Engineer: A tyrosine sits between an aspartate and an alanine on one strand of our target, subunit Rpo11 of the DNA-directed RNA polymerase from a Thermoplasmatota archaeon. The binder is a nanobody, numbered sequentially rather than by an antibody scheme.

The target sequence is: MESNVLTNTSKQLELEVIDEDETLLNPLIQVLLTYDDVDYASVITKHPSAPSRILYLRLISGAKAKPTDLLKKAVKQVKKETETFKKELEKAFK

The starting nanobody is: DVQLQASGGGSVQAGGSLRLSCVASQNLSRFDYMGWYRQVPGSQRERVALILEGGTVYAGSVEGRFTISRDNAKNSIYLQMNNLKPEDSAVYYCRAASIDDYWGQGTQVTVSS

The two are predicted to dock like this:
Amino acid sequence: MESNVLTNTSKQLELEVIDEDETLLNPLIQVLLTYDDVDYASVITKHPSAPSRILYLRLISGAKAKPTDLLKKAVKQVKKETETFKKELEKAFK
Amino acid sequence: DVQLQASGGGSVQAGGSLRLSCVASQNLSRFDYMGWYRQVPGSQRERVALILEGGTVYAGSVEGRFTISRDNAKNSIYLQMNNLKPEDSAVYYCRAASIDDYWGQGTQVTVSS
């Protein structure tokens, strides 16, 4: 996976993500949308034939956090939720 | 160019139920997600429920009591609100979320004890 920052302001972040399945990005969007400071988040496909996706994040007016800090928080939360799900699957398959 | 019309609000006693509807003037597939927000005078608008392609998001205060759903054929989303409490009283707004935001006019929900 490669990533490029296209936009990074106090209110918005556009992150180009290369060679990544959008199914990995969708859990991140869902977690981001639980945060109070997040106004809008989505995954944008610029080129349907290319392996590039845009993660777009916009915060509310007056948000205290930085977009990058919220993204890092969401990545950690998805990782934690994935580990919890793995444990539940291991229980179910005993 | 997108219009959202919210309806279904009203007055109800605590423990009661209401179902809100929001009709979009365009196909729902145009939006990244849709949802319901609510606002009490003097407070910021708060997120209540969202529906995305990958699932739903609920505020903790309504989880288990409210259910969001979608009917693509009718260009509509719904909020089924059960076991209503006085603190659920607010104006409820529907939103169609894309890079350009679209909001409904709101519908008042009043829950009396």

How does it meet that tyrosine?

Analyst: All structures and outcomes here are computed, and no binding has been measured. The tyrosine, Y40, is contacted by the nanobody's D32 and Y33 in CDR1, and A97 and I99 in CDR3. CDR3 also reaches the target's charged D39 and R58, while CDR2 lies along a target helix bearing Q30, L33 and T34.

Engineer: Take L50N, A97H and S98G together. L50 in CDR2 packs against the target's L33, A97 rests on Y40, and S98 grazes Y40 and R58. Would you expect them to loosen the hold?

Analyst: Yes, the predicted hold is far looser, and no reliable pose emerges. Lost hydrophobic packing, crowding at Y40 or a floppier CDR3 could each be responsible.

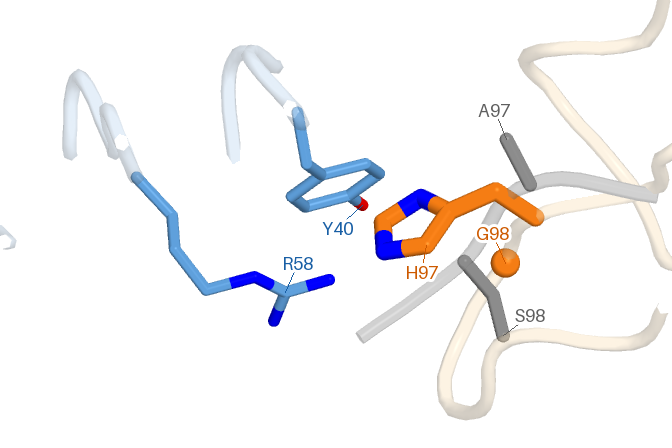
A97H and S98G laid onto the earlier pose near target Y40 and R58, with old side chains gray, new ones orange and target residues blue. Each close-up shows one of several predicted models, with close polar atoms joined by dashes; the text goes by what most predictions agree on, which may be fewer bonds.

Engineer: D101 in CDR3 forms a salt bridge with the target's R58 and lies near its D39. Would D101S bind any differently?

Analyst: Yes, more strongly in the prediction, so this becomes the working design. Serine only brushes R58, and the binder's I99 gains packing on Y40. Relieving the repulsion from D39 may be worth more than the salt bridge.

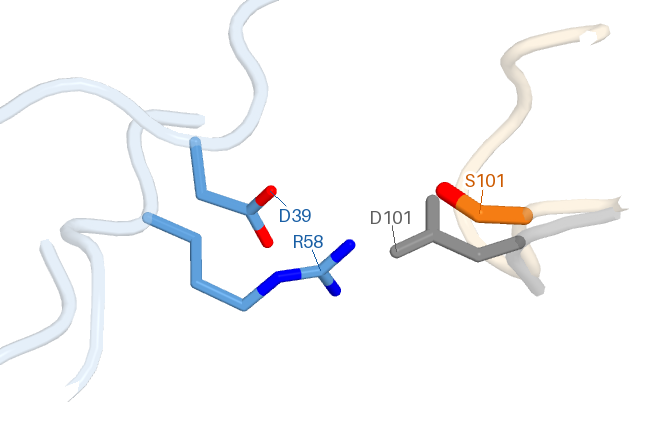
D101S beside target D39 and R58.

Engineer: G55 in CDR2 hardly reaches the target's Q30. Verdict on G55L?

Analyst: Strongly detrimental, by prediction. The variant has no dependable pose to explain why, though leucine may be hard to accommodate in the loop as it stands.

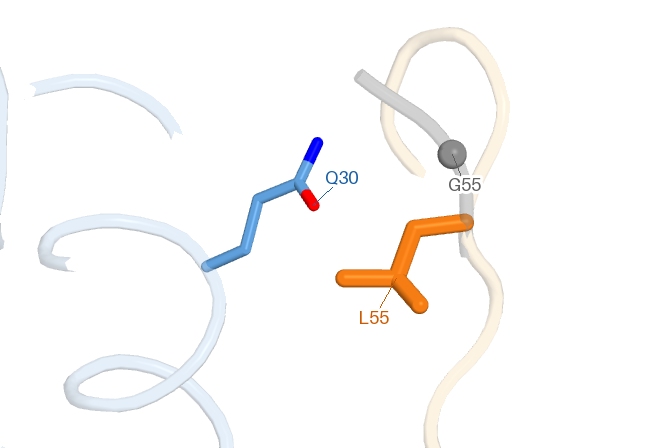
G55L near target Q30.

Engineer: D32 hydrogen-bonds to the target's Y40 and packs against it. Rank D32Y against the working design.

Analyst: The working design is predicted to bind far more strongly. The variant finds no convincing placement. A bulky ring probably cannot reproduce the short carboxylate's hydrogen bond.

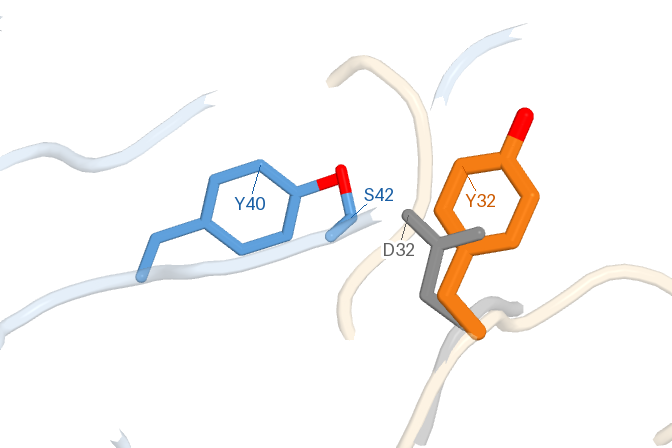
D32Y laid onto the earlier pose near target Y40 and S42.

Engineer: Now G54S, G55M and S98T. Both CDR2 glycines skim the target's Q30, and S98 skims Y40 and R58. Would these loosen the hold?

Analyst: No, the computed hold is about the same, and they are not kept. S54 hydrogen-bonds to Q30, M55 packs against it, and T98 stays peripheral. The new contacts may merely repay the cost of replacing flexible glycines.

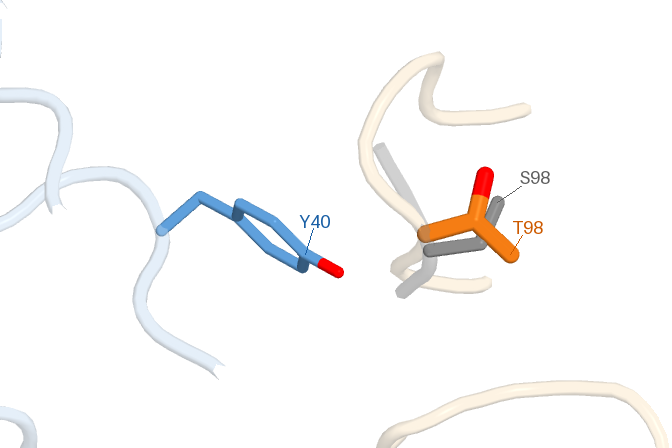
S98T near target Y40.

Engineer: In CDR2, L50 packs on the target's L33, G55 grazes Q30, and T56 makes a backbone hydrogen bond with Q30. Would L50I, G55S and T56S together change binding?

Analyst: Yes, predicted binding is much weaker, with no trustworthy pose. Even conservative substitutions might reshape this loop, but I cannot single one out.

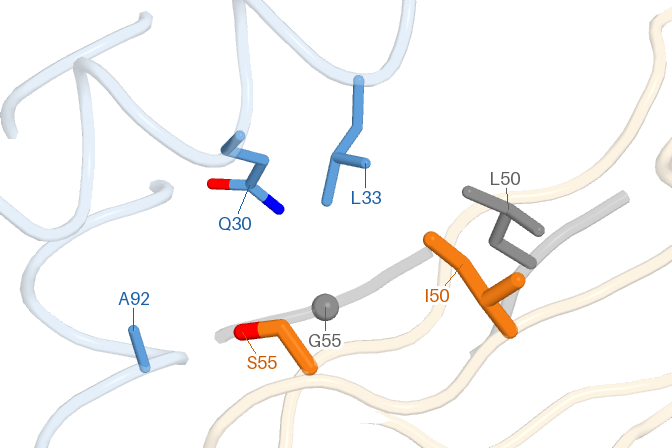
L50I and G55S near target Q30 and L33.

Engineer: What is the verdict on G55Y, replacing the glycine that just reaches the target's Q30?

Analyst: Heavily detrimental in the model. Tyrosine packs on Q30, and the binder's framework R47 gains packing and a backbone hydrogen bond at the target's T34. Those added contacts do not explain the decline.

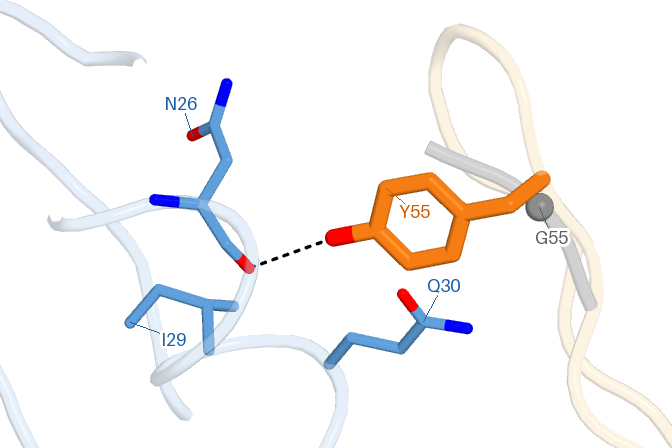
G55Y near target N26, I29 and Q30.

Engineer: S101 lightly touches the target's R58. Which binds more strongly, S101K or the working design?

Analyst: The working design, by a wide predicted margin. The variant has no credible pose. Lysine might seem a partner for the target's D39, but it would also bring a long, positive side chain near R58 and the binder's own R95.

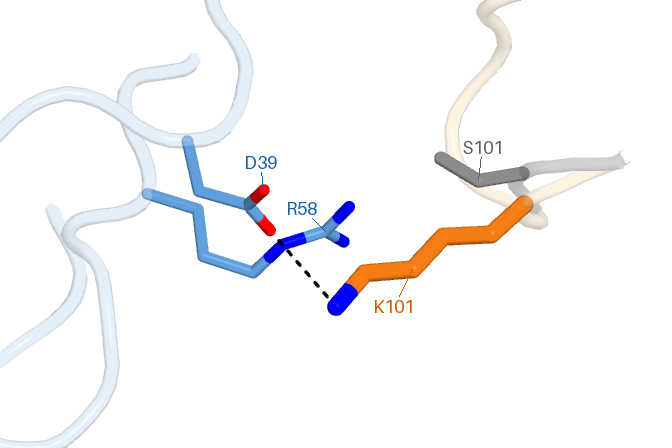
S101K near target D39 and R58.

Engineer: Y33 packs against the target's L33 and Y40. Would you expect Y33H to loosen the hold?

Analyst: Yes, the modelled hold loosens sharply. Histidine touches the same residues, but its smaller, more polar ring is probably a poorer match for that hydrophobic patch.

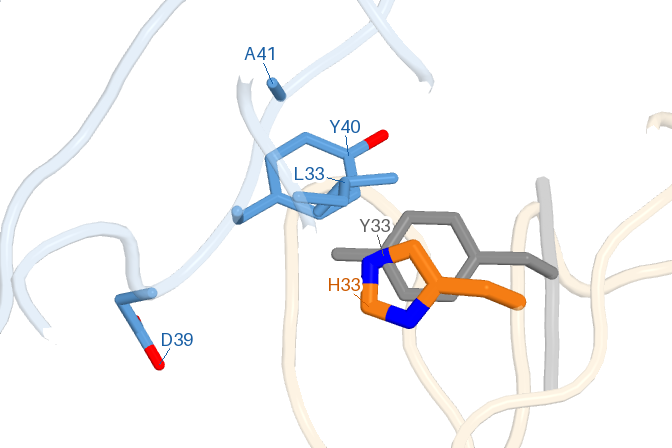
Y33H among target L33, D39, Y40 and A41.

Engineer: S98 sits at the fringe of the target's Y40 and R58. Would S98F bind any differently?

Analyst: Yes, it is expected to bind more weakly. Phenylalanine only grazes Y40 and leaves R58, although the binder's D32 gains a hydrogen bond to the target's S42. The ring apparently adds bulk without finding a surface to cover.

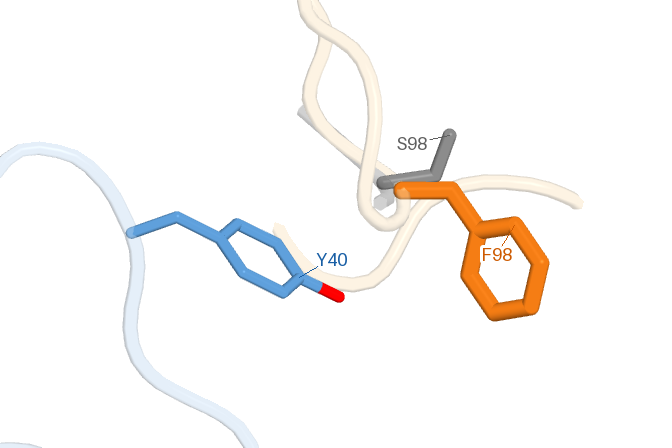
S98F near target Y40.

Engineer: Consider R30S, G55F and S98T. The binder's R30 in CDR1 has no lasting target contact, G55 brushes Q30, and S98 brushes Y40 and R58. Verdict?

Analyst: Neutral as predicted, so the working design stands. S30 stays free, T98 remains marginal, and F55 packs on Q30. In the framework, Q44 gains a hydrogen bond to the backbone of the target's S61, while R47 loses its bond to V38. Gains and losses may cancel.

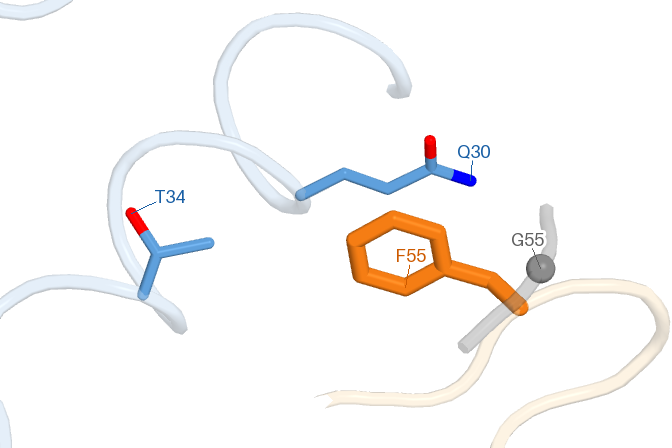
G55F near target Q30 and T34.

Engineer: D32 bonds to and packs on the target's Y40, Y33 covers L33 and Y40, and L52 in CDR2 grazes Q30 and L33. Rank D32P, Y33V and L52P together against the working design.

Analyst: The working design appears stronger in the prediction. P32 packs on S42 and has no bond to Y40. V33 keeps Y40 but loses L33, which P52 now packs against. The binder's I99 also stops packing on Y40. A thinner grip on that tyrosine is a plausible cause, though the substitutions cannot be separated.

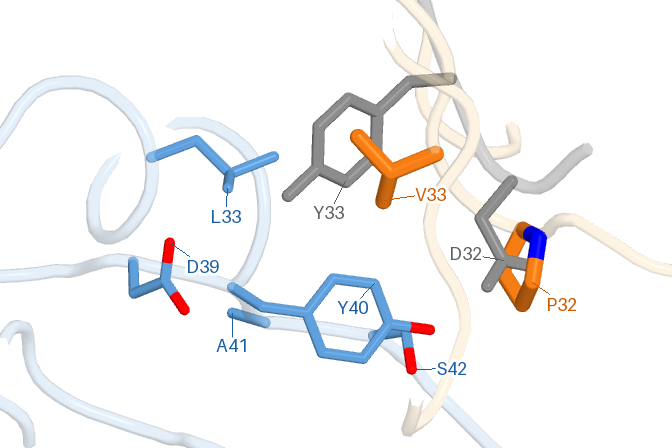
Y33V and D32P near target L33, D39, Y40, A41 and S42.

Engineer: Would S101Q loosen the hold, given that the serine only skims the target's R58?

Analyst: Yes, the computed hold loosens. Glutamine reaches weakly toward D39 and R58 without bonding to either. Since serine outperforms aspartate, lysine and glutamine, this spot seems to suit something both small and uncharged.

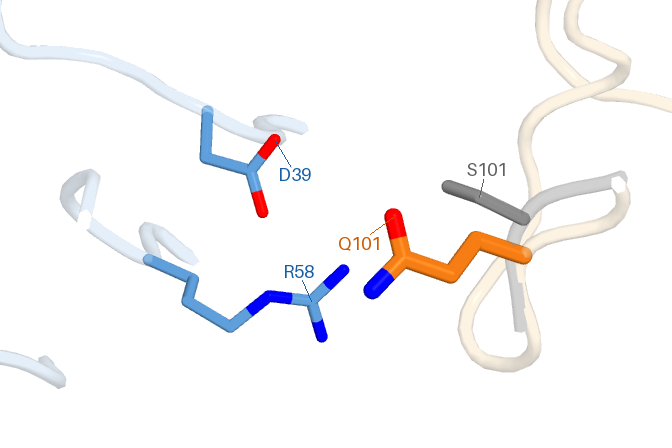
S101Q near target D39 and R58.

Engineer: A97 rests against the target's Y40. Would A97L change binding?

Analyst: Yes, predicted binding is weaker. Leucine still packs on Y40, and the binder's Y33 gains a hydrogen bond to the backbone of the target's A41, but R95 loses its bond to the backbone of D39. The extra bulk may nudge CDR3 out of position.

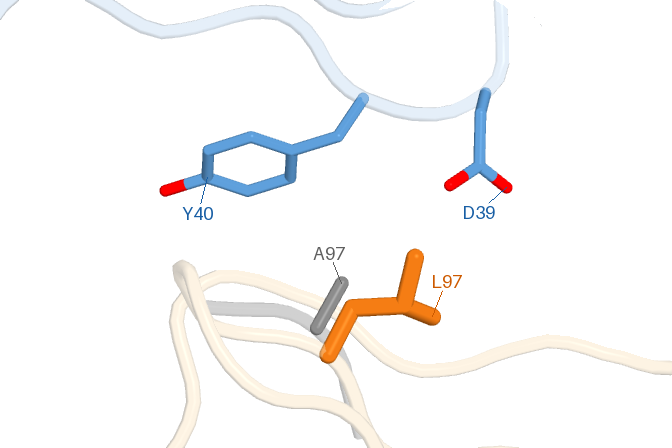
A97L near target D39 and Y40.

Engineer: Verdict on S98T alone, where serine makes only glancing contact with the target's Y40 and R58?

Analyst: Beneficial, in the prediction, and it joins D101S in the working design. Threonine's contacts are just as faint, so they do not account for the gain. Its branched side chain may steady the backbone next to I99.

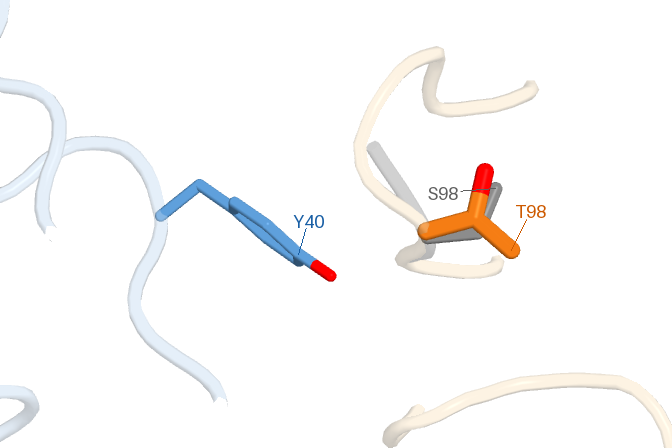
S98T beside target Y40.

Engineer: With T98 in place, G55 still just brushes the target's Q30. How does G55L rank against this working design?

Analyst: The working design is predicted to bind more strongly. This time there is a pose, with leucine packed on Q30. The binder's Y33 gains a hydrogen bond to the backbone of the target's D39, while R47 loses its bond to V38. Fitting leucine in may shift the binder unfavorably.

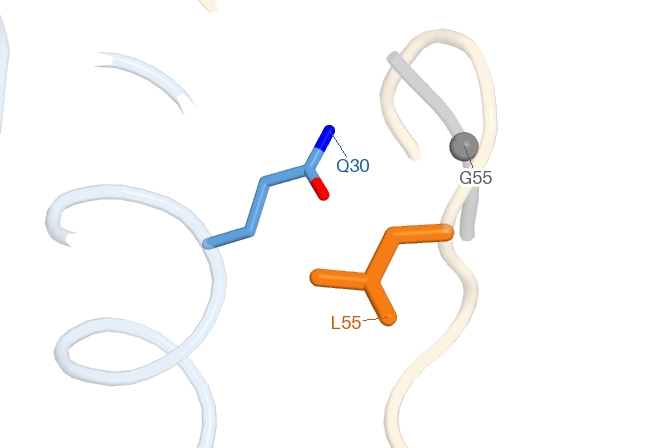
G55L beside target Q30.

Engineer: Combine Y33F, L52A and G55L. Y33 packs on the target's L33 and Y40, L52 now packs on L33, and G55 grazes Q30. Would you expect a looser hold?

Analyst: No, the predicted hold tightens, and all three are kept. F33 retains the packing on L33 and Y40. A52 has no regular target contact, while L55 covers both Q30 and L33. The binder's E53 gains a backbone hydrogen bond with Q30, and R47 loses its bond to V38. Because G55L alone is unfavorable, the gain depends on one or both companions. Perhaps trimming L52 makes room for L55, but neither L52A nor Y33F is tested alone.

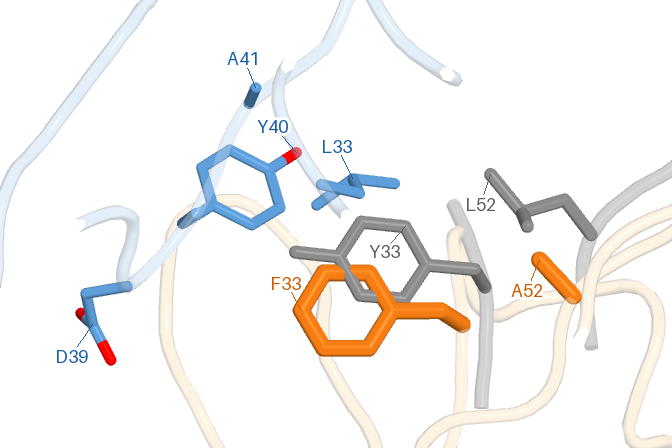
Y33F and L52A near target L33, D39, Y40 and A41.

Engineer: Which design comes out best overall?

Analyst: That one, carrying Y33F, L52A, G55L, S98T and D101S. It is predicted to bind far better than the start, with a confidently modelled interface.

Its sequence is: DVQLQASGGGSVQAGGSLRLSCVASQNLSRFDFMGWYRQVPGSQRERVALIAEGLTVYAGSVEGRFTISRDNAKNSIYLQMNNLKPEDSAVYYCRAATIDSYWGQGTQVTVSS

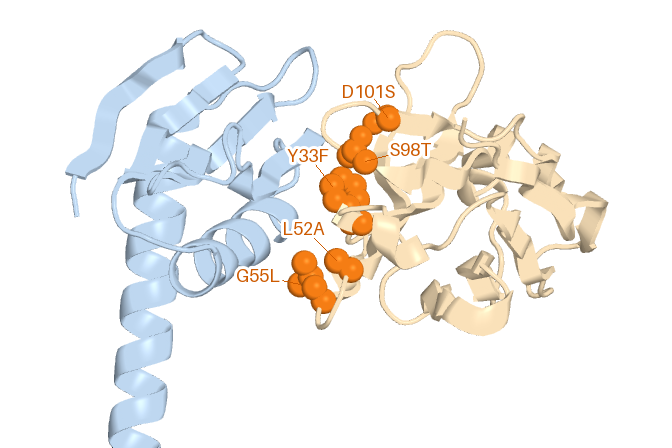
The final complex, with the target pale blue, the binder pale orange and side chains that differ from the start as orange spheres.

Engineer: So what does this target want from a binder?

Analyst: The predictions favor a close fit around its Y40. On the binder, that means aspartate at 32 for the hydrogen bond, a hydrophobic aromatic ring at 33 spanning L33 and Y40, and a small alanine at 97. I99 packs on Y40 and Y56 and makes backbone hydrogen bonds with Y40 and R58. R95 pairs with D39, while the framework's R47 bonds to the target backbone at L33 and Y35, and Q44 at S61, though none of these four binder residues is varied.

Near the target's D39 and R58, the predictions favor a small neutral serine at 101 and threonine at 98. Along the helix, V57 packs on T34, E53 makes a backbone bond with Q30, and leucine at 55 covers Q30 and L33, a choice favored only alongside F33 and A52.

They argue against bulk at 32, 97 or 98, histidine at 33, charged or long side chains at 101, and enlarging G55 on its own.